# Shaping a minibinder for a GTP-dependent dephospho-CoA kinase

Let's begin with an aspartate. It sits at the start of a helix in our target, the GTP-dependent dephospho-CoA kinase from Thermoprotei, and places a negative charge beside a largely hydrophobic surface.

Here is the target: MREPVGILIEGEDFYEVARKVSSIIREDRSWCVGDLVVKTLIDIGFVPDVAIIDGKTLREKEIDIKPIEHIYRSYGEIFKIKNPSGHINLEIIDLIKKIVEIKRKTLILVDGEEDLLSLPVIAYAPDNEYVIYGLPGRGVIVIKINSFIREKVFKILEQMIPIAYDS

And here is the starting binder: MLFLRITRKSMEAMEDFAQDKWGDDGDDDDDALVELLLDLARRRRRRVDEDDDDEEEEEEEEEE

Computed backbone of the complex, before any changes:
Amino acid sequence: MREPVGILIEGEDFYEVARKVSSIIREDRSWCVGDLVVKTLIDIGFVPDVAIIDGKTLREKEIDIKPIEHIYRSYGEIFKIKNPSGHINLEIIDLIKKIVEIKRKTLILVDGEEDLLSLPVIAYAPDNEYVIYGLPGRGVIVIKINSFIREKVFKILEQMIPIAYDS
Amino acid sequence: MLFLRITRKSMEAMEDFAQDKWGDDGDDDDDALVELLLDLARRRRRRVDEDDDDEEEEEEEEEE
Repeated sequence: MREPVGILIEGEDFYEVARKVSSIIREDRSWCVGDLVVKTLIDIGFVPDVAIIDGKTLREKEIDIKPIEHIYRSYGEIFKIKNPSGHINLEIIDLIKKIVEIKRKTLILVDGEEDLLSLPVIAYAPDNEYVIYGLPGRGVIVIKINSFIREKVFKILEQMIPIAYDS
Repeated sequence: MLFLRITRKSMEAMEDFAQDKWGDDGDDDDDALVELLLDLARRRRRRVDEDDDDEEEEEEEEEE
């Protein structure tokens, strides 16, 4: 039986889309990327195992992120990472490996932009775990990680330029 | 601090992956990855300020 490794769930009703997403995610860890999709899932009672947000969209909508932070501080851990637009901070790799080992709910607060961080999650998180990625105005992508998808993501990452900044 | 910086070559790799999967439909497992990669590339391409370039090309080649 072939199991789909990914699905695009479309819809304008964010709560209906989120309910469909939550029905797909069963026992394996979920890595959720994006302010609105994280907020919406939490609103319907589904706390992603790992949430990766930069807070900009929520702030624009005048939604306070402190309740989200409180949830993750109560369940587990909050980490912060700087990730300038158009970049992937390579510290994310060590952070992903740490999160895999501690097995607690985790919030990653991104200073910058979080979207490209979905790629190292696919590359370094274990097989069979889920990546949830928000497509504003369209819906939500759900990917079940496997070795074939991971290998394709590695090929893409290899085309990027390593660079060092003073910080 | 060490980073990877997205480039035109890496965006082309994302688009090439999507193109390789184009035309293979049904319960295609790769459609979600394709959509993810296309969104990442599209967000980077939208940064170019293209103030009405499409209009210029089709009827008003002002620079032409």

The binder has 64 residues, so higher numbers, like that of our Asp115, always belong to the target; I'll flag the target's low-numbered residues as they come. The binder's opening strand paired with the target's backbone, its first helix leaned on Ile156, and its second ran past Tyr133 toward Asp115.

Every structure and effect here comes from a computer's prediction of the interface, and none was measured. Each round made several changes to the best design so far, which I'll call the template.

## Round 1: S10A and R44Y

Ser10, in the first helix, touched Gln159 and Met160. Arg44, in the second, formed salt bridges with Glu113 and Asp115. The pair of changes was expected to enhance affinity, and this became the template. Ala10 stayed against Gln159, while Tyr44 lay across Gly86 and Leu116 and hydrogen-bonded to Asp115. A ring with a polar tip may suit this half-greasy, half-acidic spot.

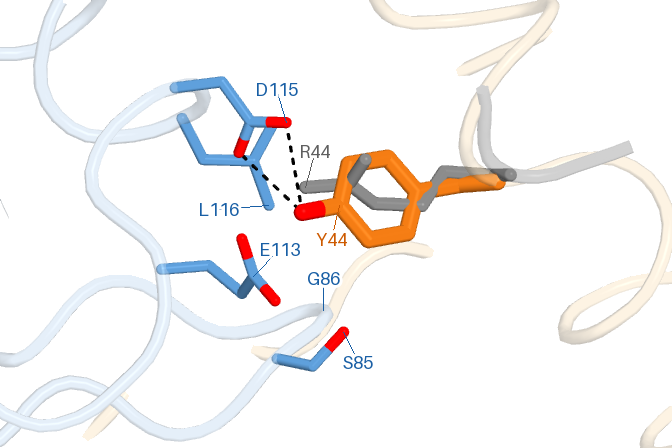
R44Y near Gly86, Glu113, Asp115 and Leu116, with the old side chain gray, the new one orange and target residues blue. These views use one predicted model apiece and draw its polar contacts as dashes; the text counts only contacts that most of the models share.

## Round 2: R5H and Y44L

Arg5, on the strand, rested against His87 and Ile163, and Tyr44 held the contacts we just saw. Together the changes were expected to reduce affinity sharply, so the template stayed. His5 kept the arginine's contacts, but Leu44 reached only Leu116. That makes the lost tyrosine the likelier cause.

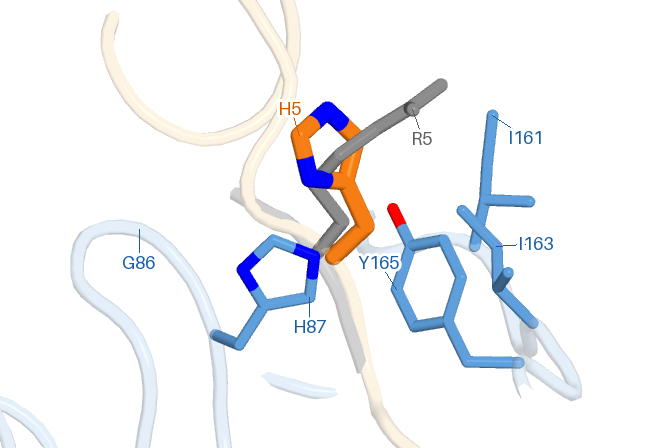
R5H beside His87, Ile161 and Ile163.

## Round 3: I6Q, A13I, D30M and R47V

Ile6, just past the strand, touched Gly86 and Leu116. Ala13 met Ile156, Asp30 had no steady partner, and Arg47 bonded to Ser85's backbone. This set was expected to reduce affinity and was dropped. Ile13 shifted to Gln159, and Met30 found Phe148 and Ile149. However, Gln6 left Leu116, Val47 lost the bond, and Tyr44 slipped from Asp115 and Leu116. Loosening that corner probably outweighed the gains.

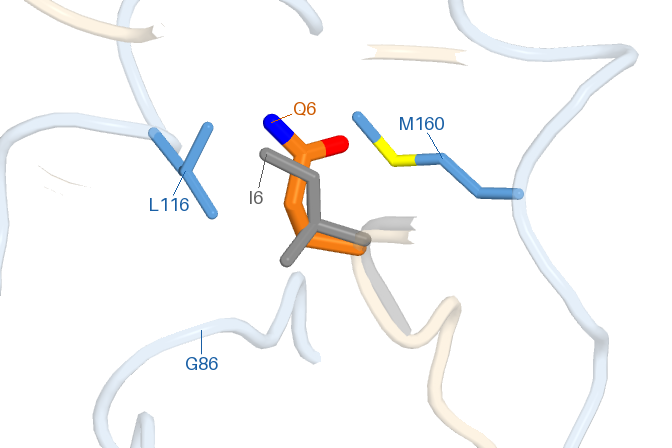
I6Q near Gly86, Leu116 and Met160.

## Round 4: F3Y, A10G, L33R and L40Y

Phe3 covered a patch including His87 and Tyr165, and Ala10 touched Gln159. Along the second helix, Leu33 met Ile143 and Ile149, while Leu40 nestled by Leu116, Leu119 and Tyr133. We would expect the combination to reduce affinity greatly, and it was discarded. Both tyrosines kept the old contacts, with Tyr40 adding hydrogen bonds, but Gly10 and Arg33 only grazed the target. A charge among isoleucines and a glycine in a helix are both plausible liabilities.

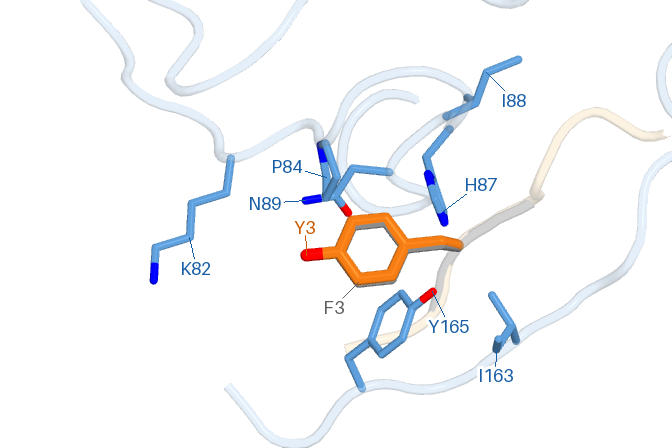
F3Y among Pro84, His87, Asn89 and Tyr165.

## Round 5: A13L, F17Y and L33F

In the first helix, Ala13 touched Ile156, and Phe17 touched Phe148 and Lys152. Leu33 still sat on Ile143 and Ile149. These changes were expected to enhance affinity, giving a new template. Leu13 spanned Lys155 and Ile156, Tyr17 spanned Lys152 and Ile156, and Phe33 reached Ile122, Ile149, Lys152 and Val153. Larger side chains probably filled this hydrophobic region better, though the credit is shared.

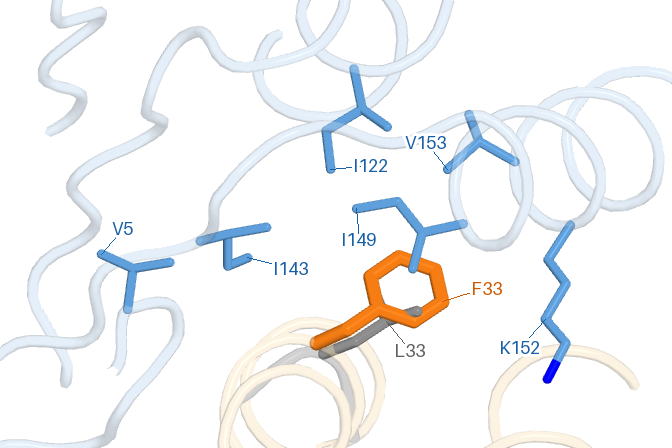
L33F amid Ile122, Ile149, Lys152 and Val153.

## Round 6: I6L, D20K, W22M and E35I

Ile6 touched Gly86, while Asp20 and Trp22 had no lasting target contacts. Glu35 leaned on the target's Leu8 and paired with Arg138. Affinity was expected to stay about the same, and so did the template. Leu6 reached Leu116, and positions 20 and 22 remained free. Ile35 added Leu135 and Ile141, perhaps making up for the lost salt bridge.

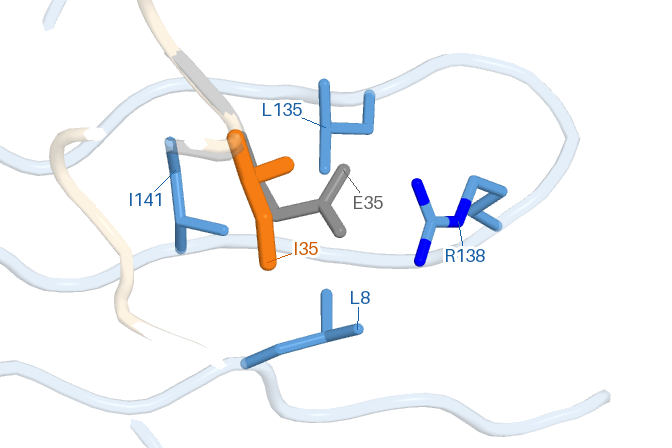
E35I near the target's Leu8, Leu135, Arg138 and Ile141.

## Round 7: L36R and L37K

Leu36 lay among Ser118, Tyr133, Ile141 and Ile143, and its neighbor Leu37 touched Ile156. Replacing both was expected to reduce affinity severely, so the leucines stayed. Arg36 ended up near the like-charged Arg138, Lys37 moved to Leu119, and Phe33 lost Ile122. This hydrophobic stretch seems to offer little compensation for burying positive charges.

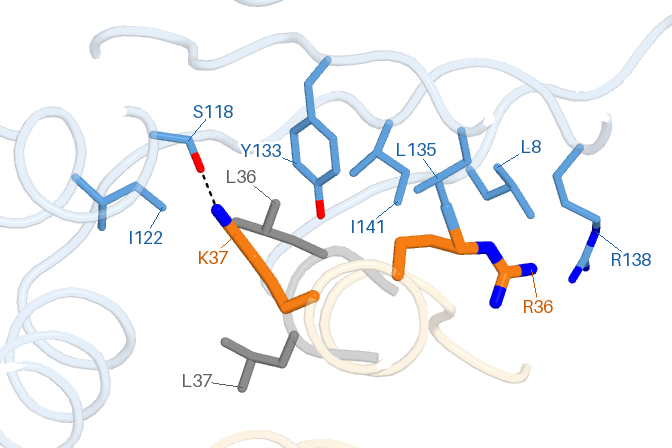
L36R and L37K with Leu119's neighbor Ser118, Tyr133, Arg138 and Ile141.

## Round 8: F3S, L4Q and R43Q

Phe3 covered its patch by His87, Leu4 tucked among Leu90, Leu157, Met160 and Pro162, and Arg43 made a salt bridge with Asp115. The trio was expected to reduce affinity and was set aside. Backbone pairing survived, and each newcomer made a side-chain hydrogen bond. Yet Ser3 covered much less, Gln4 brought an amide into a greasy pocket, and Gln43 lacked the charge. Any of these could have contributed.

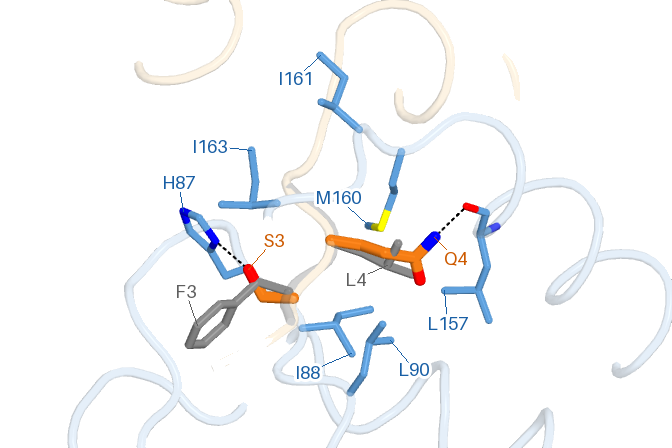
F3S and L4Q near His87, Leu90, Leu157 and Met160.

## Round 9: F3T and D29L

Phe3 again started against Pro84, His87 and Tyr165. Asp29, early in the second helix, touched the target's Val5 and shared a backbone bond with its Gly6. No real shift in affinity was expected, and the template held. Thr3 hydrogen-bonded to His87, while the binder's Met1 took up Pro84 and Tyr165, apparently standing in for the ring. Leu29 swapped its partners for Phe148 and Lys152.

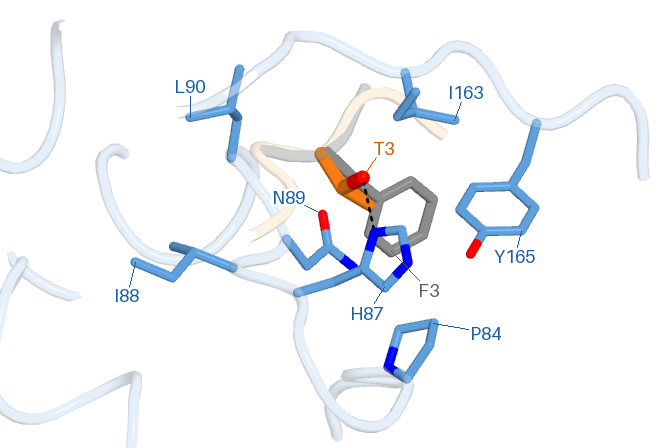
F3T beside His87, Ile88 and Asn89.

## Round 10: Y17Q, W22E and L36W

Tyr17 rested on Lys152 and Ile156, Trp22 was a loop residue with no steady partner, and Leu36 sat by Tyr133 and Ile143. These changes were expected to reduce affinity, and none was kept. Gln17 retained its partners and Glu22 gained none. Trp36 spread onto Ile122 and Val153, exactly the residues Phe33 now lost. The two rings may have competed for one space.

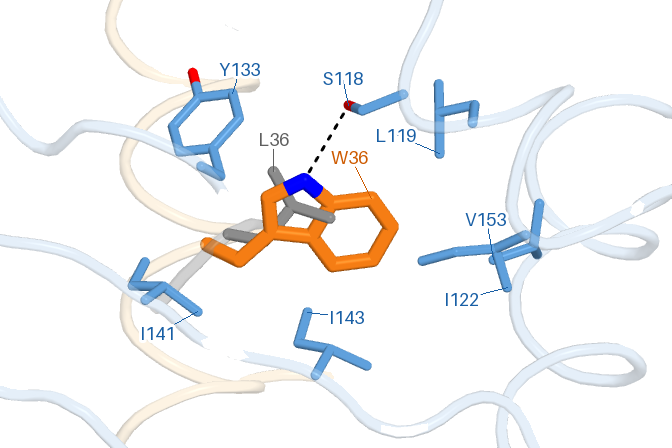
L36W among Ser118, Ile122, Tyr133 and Val153.

## Round 11: F3T and D39A

Alongside Phe3 on its strand patch, this round replaced Asp39, which hydrogen-bonded to Tyr133 and touched Leu135. Expected affinity was essentially unchanged, leaving the template in place. Thr3 again bonded to His87, and Ala39 hardly met the target. The bond to Tyr133 therefore looked dispensable.

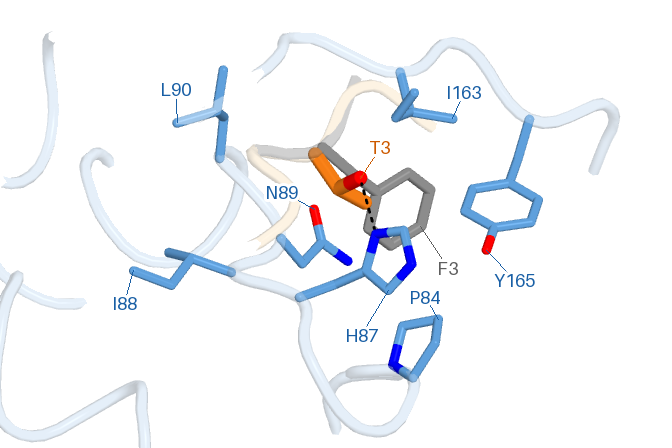
F3T with His87, Asn89 and Tyr165.

## Round 12: D39W and R43K

Asp39 and Arg43, a helical turn apart, both bonded to Tyr133, and Arg43 also paired with Asp115. Changing them was expected to leave affinity much as it was, so neither change went forward. Trp39 lay over Tyr133, Leu135 and Pro136, and Lys43 formed salt bridges with Glu113 and Asp115. Either positive side chain seemed to serve here.

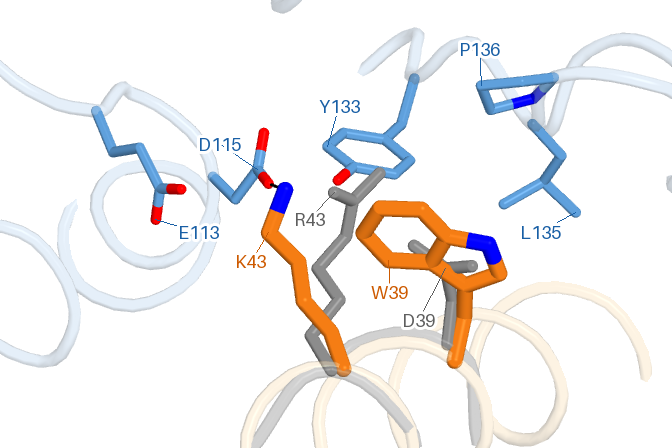
D39W and R43K near Glu113, Asp115, Tyr133 and Pro136.

## Round 13: F33V and E35K

Phe33 filled the space by Ile122 and Val153, and Glu35 paired with Arg138. This variant was expected to reduce affinity and went no further. Val33 reached only Ile143 and Ile149, while Lys35 faced Arg138 with a like charge. An underfilled pocket and repulsion are both reasonable explanations.

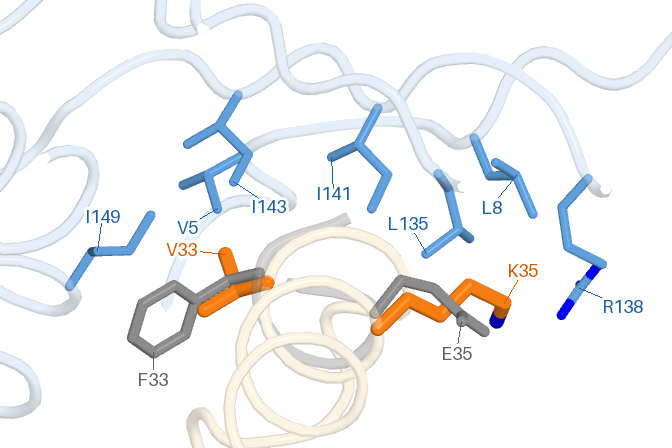
F33V and E35K near Arg138, Ile143 and Ile149.

## Round 14: T7S, K21Y, D29N and D31V

Thr7, in the loop after the strand, bonded to Gln159's backbone and touched Met160 and Ile161. Asp29 sat by the target's Val5 and Gly6, while Lys21 and Asp31 had no steady contacts. Taken together, the changes were expected to enhance affinity, and they formed the next template. Ser7 kept its bond, and Tyr21 and Val31 remained unpartnered. Asn29 bonded to the backbones of the target's Gly6 and Lys144. An amide can both donate and accept hydrogen bonds, which may explain the gain, though it wasn't tested alone.

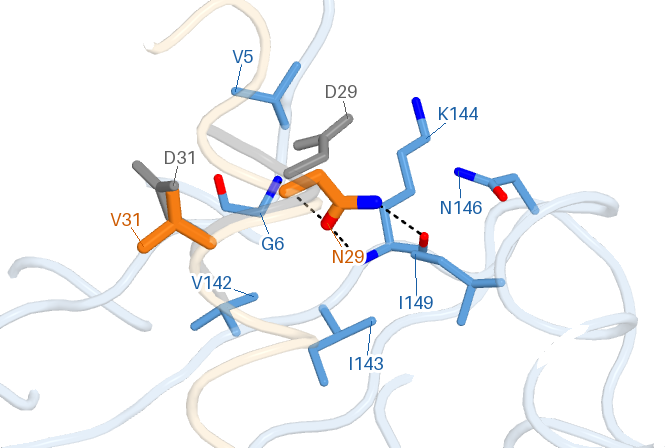
D29N and D31V with the target's Gly6, Ile143 and Lys144.

## Round 15: L2M, F3T and D28S

Leu2 touched Leu90 and Ala164, Phe3 held its usual patch, and Asp28 leaned on the target's Ile7. Affinity was expected to hold roughly level, and the template was retained. Met2 shifted toward Ile163, Thr3 bonded to His87, and Ser28 bonded to the backbone of the target's Gly6. The strand's backbone pairing persisted, which may explain its tolerance.

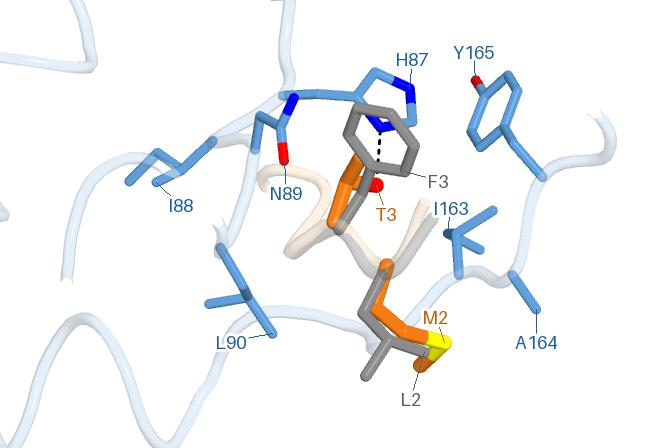
F3T and L2M near His87, Leu90, Ile163 and Ala164.

## Round 16: F33K, E35G and R42L

Phe33 sat among Ile122, Ile143, Ile149 and Val153. Glu35 touched Ile141 and paired with Arg138, and Arg42 had no steady partner. Here the changes were expected to reduce affinity by a wide margin, and they were abandoned. Lys33 and Leu42 made no lasting contact, and Gly35 just brushed Ile141. Emptying the pocket probably hurt, and glycine may also have weakened the helix.

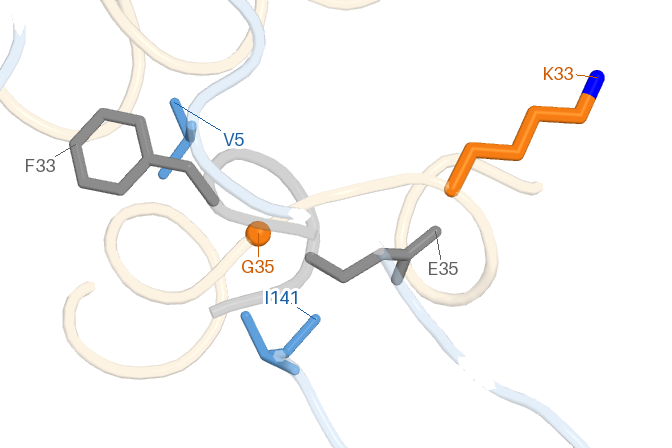
F33K and E35G with the target's Val5 and Ile141, the old binder laid onto the new pose.

## Round 17: D28E, N29T, L37T and R43E

Asp28 touched the target's Ile7, and Asn29 bonded to its Gly6 and Lys144. Leu37 met Ile156, and Arg43 paired with Asp115. The four were expected to reduce affinity, so the template stood. Glu28 lost contact, Thr29 let go of Lys144, and Thr37 scarcely reached Ile156. Glu43 made little contact with Asp115, as we might anticipate for two acids. The blame can't be divided.

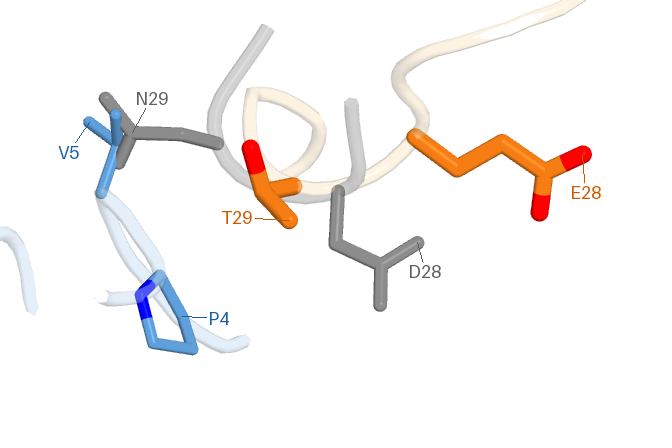
N29T and D28E with the target's Pro4 and Val5, the old binder laid onto the new pose.

## Round 18: L2M, I6L and D28S

Leu2 lay against Leu90 and Ala164, Ile6 against Gly86, and Asp28 against the target's Ile7. These changes were expected to make little difference to affinity and weren't adopted. Met2 added Ile163, Leu6 reached Leu116 and Met160, and Ser28 bonded to the target's Gly6. The new contacts don't explain the flat result.

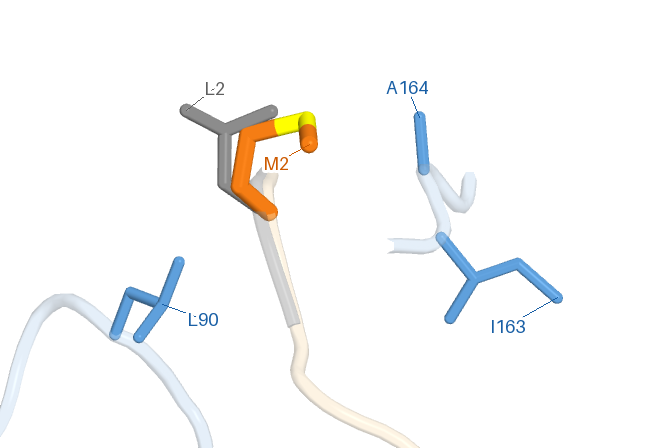
L2M beside Leu90, Ile163 and Ala164.

## The resulting design

The best design came from round 14 and carried S10A, R44Y, A13L, F17Y, L33F, T7S, K21Y, D29N and D31V. Its interface was confidently predicted, and it was expected to enhance affinity greatly over the start.

Its sequence: MLFLRISRKAMELMEDYAQDYWGDDGDDNDVAFVELLLDLARRYRRRVDEDDDDEEEEEEEEEE

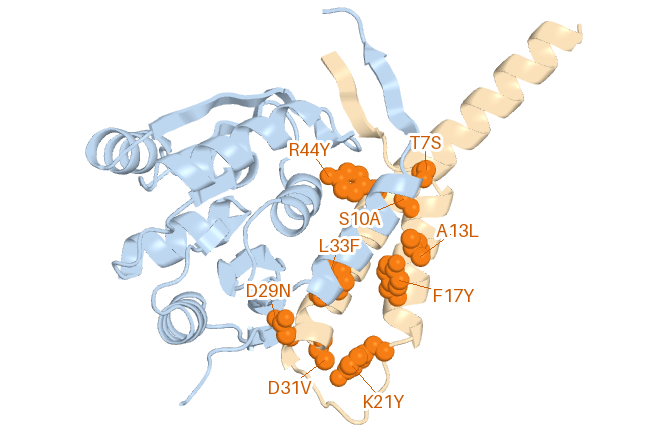
The whole final complex, target pale blue and binder pale orange, with side chains that differ from the start as orange spheres.

## What this target wants

So what did the predictions favor, remembering that changes always came in groups? First, a strand paired with the target's backbone, with Leu4 in the pocket by Leu90 and Leu157. Position 3 accepted phenylalanine or threonine.

Second, a hydrophobic helical face: phenylalanine at 33 toward Ile122 and Val153, and leucines at 36, 37 and 40. Leu13 and Tyr17 extended that cover over Ile156.

Third, matched polar edges: Asn29 against the target's backbone, a positive residue at 43 facing Asp115, and Tyr44 between Leu116 and Glu113. Position 35 took glutamate or isoleucine, and position 39 was permissive.

The predictions argued against charges at 33, 36 or 37, shrinking 33 or 44, crowding 36 with tryptophan, and putting glycine in the helices. They also disfavored like charges facing Arg138 or the aspartate we began with, Asp115.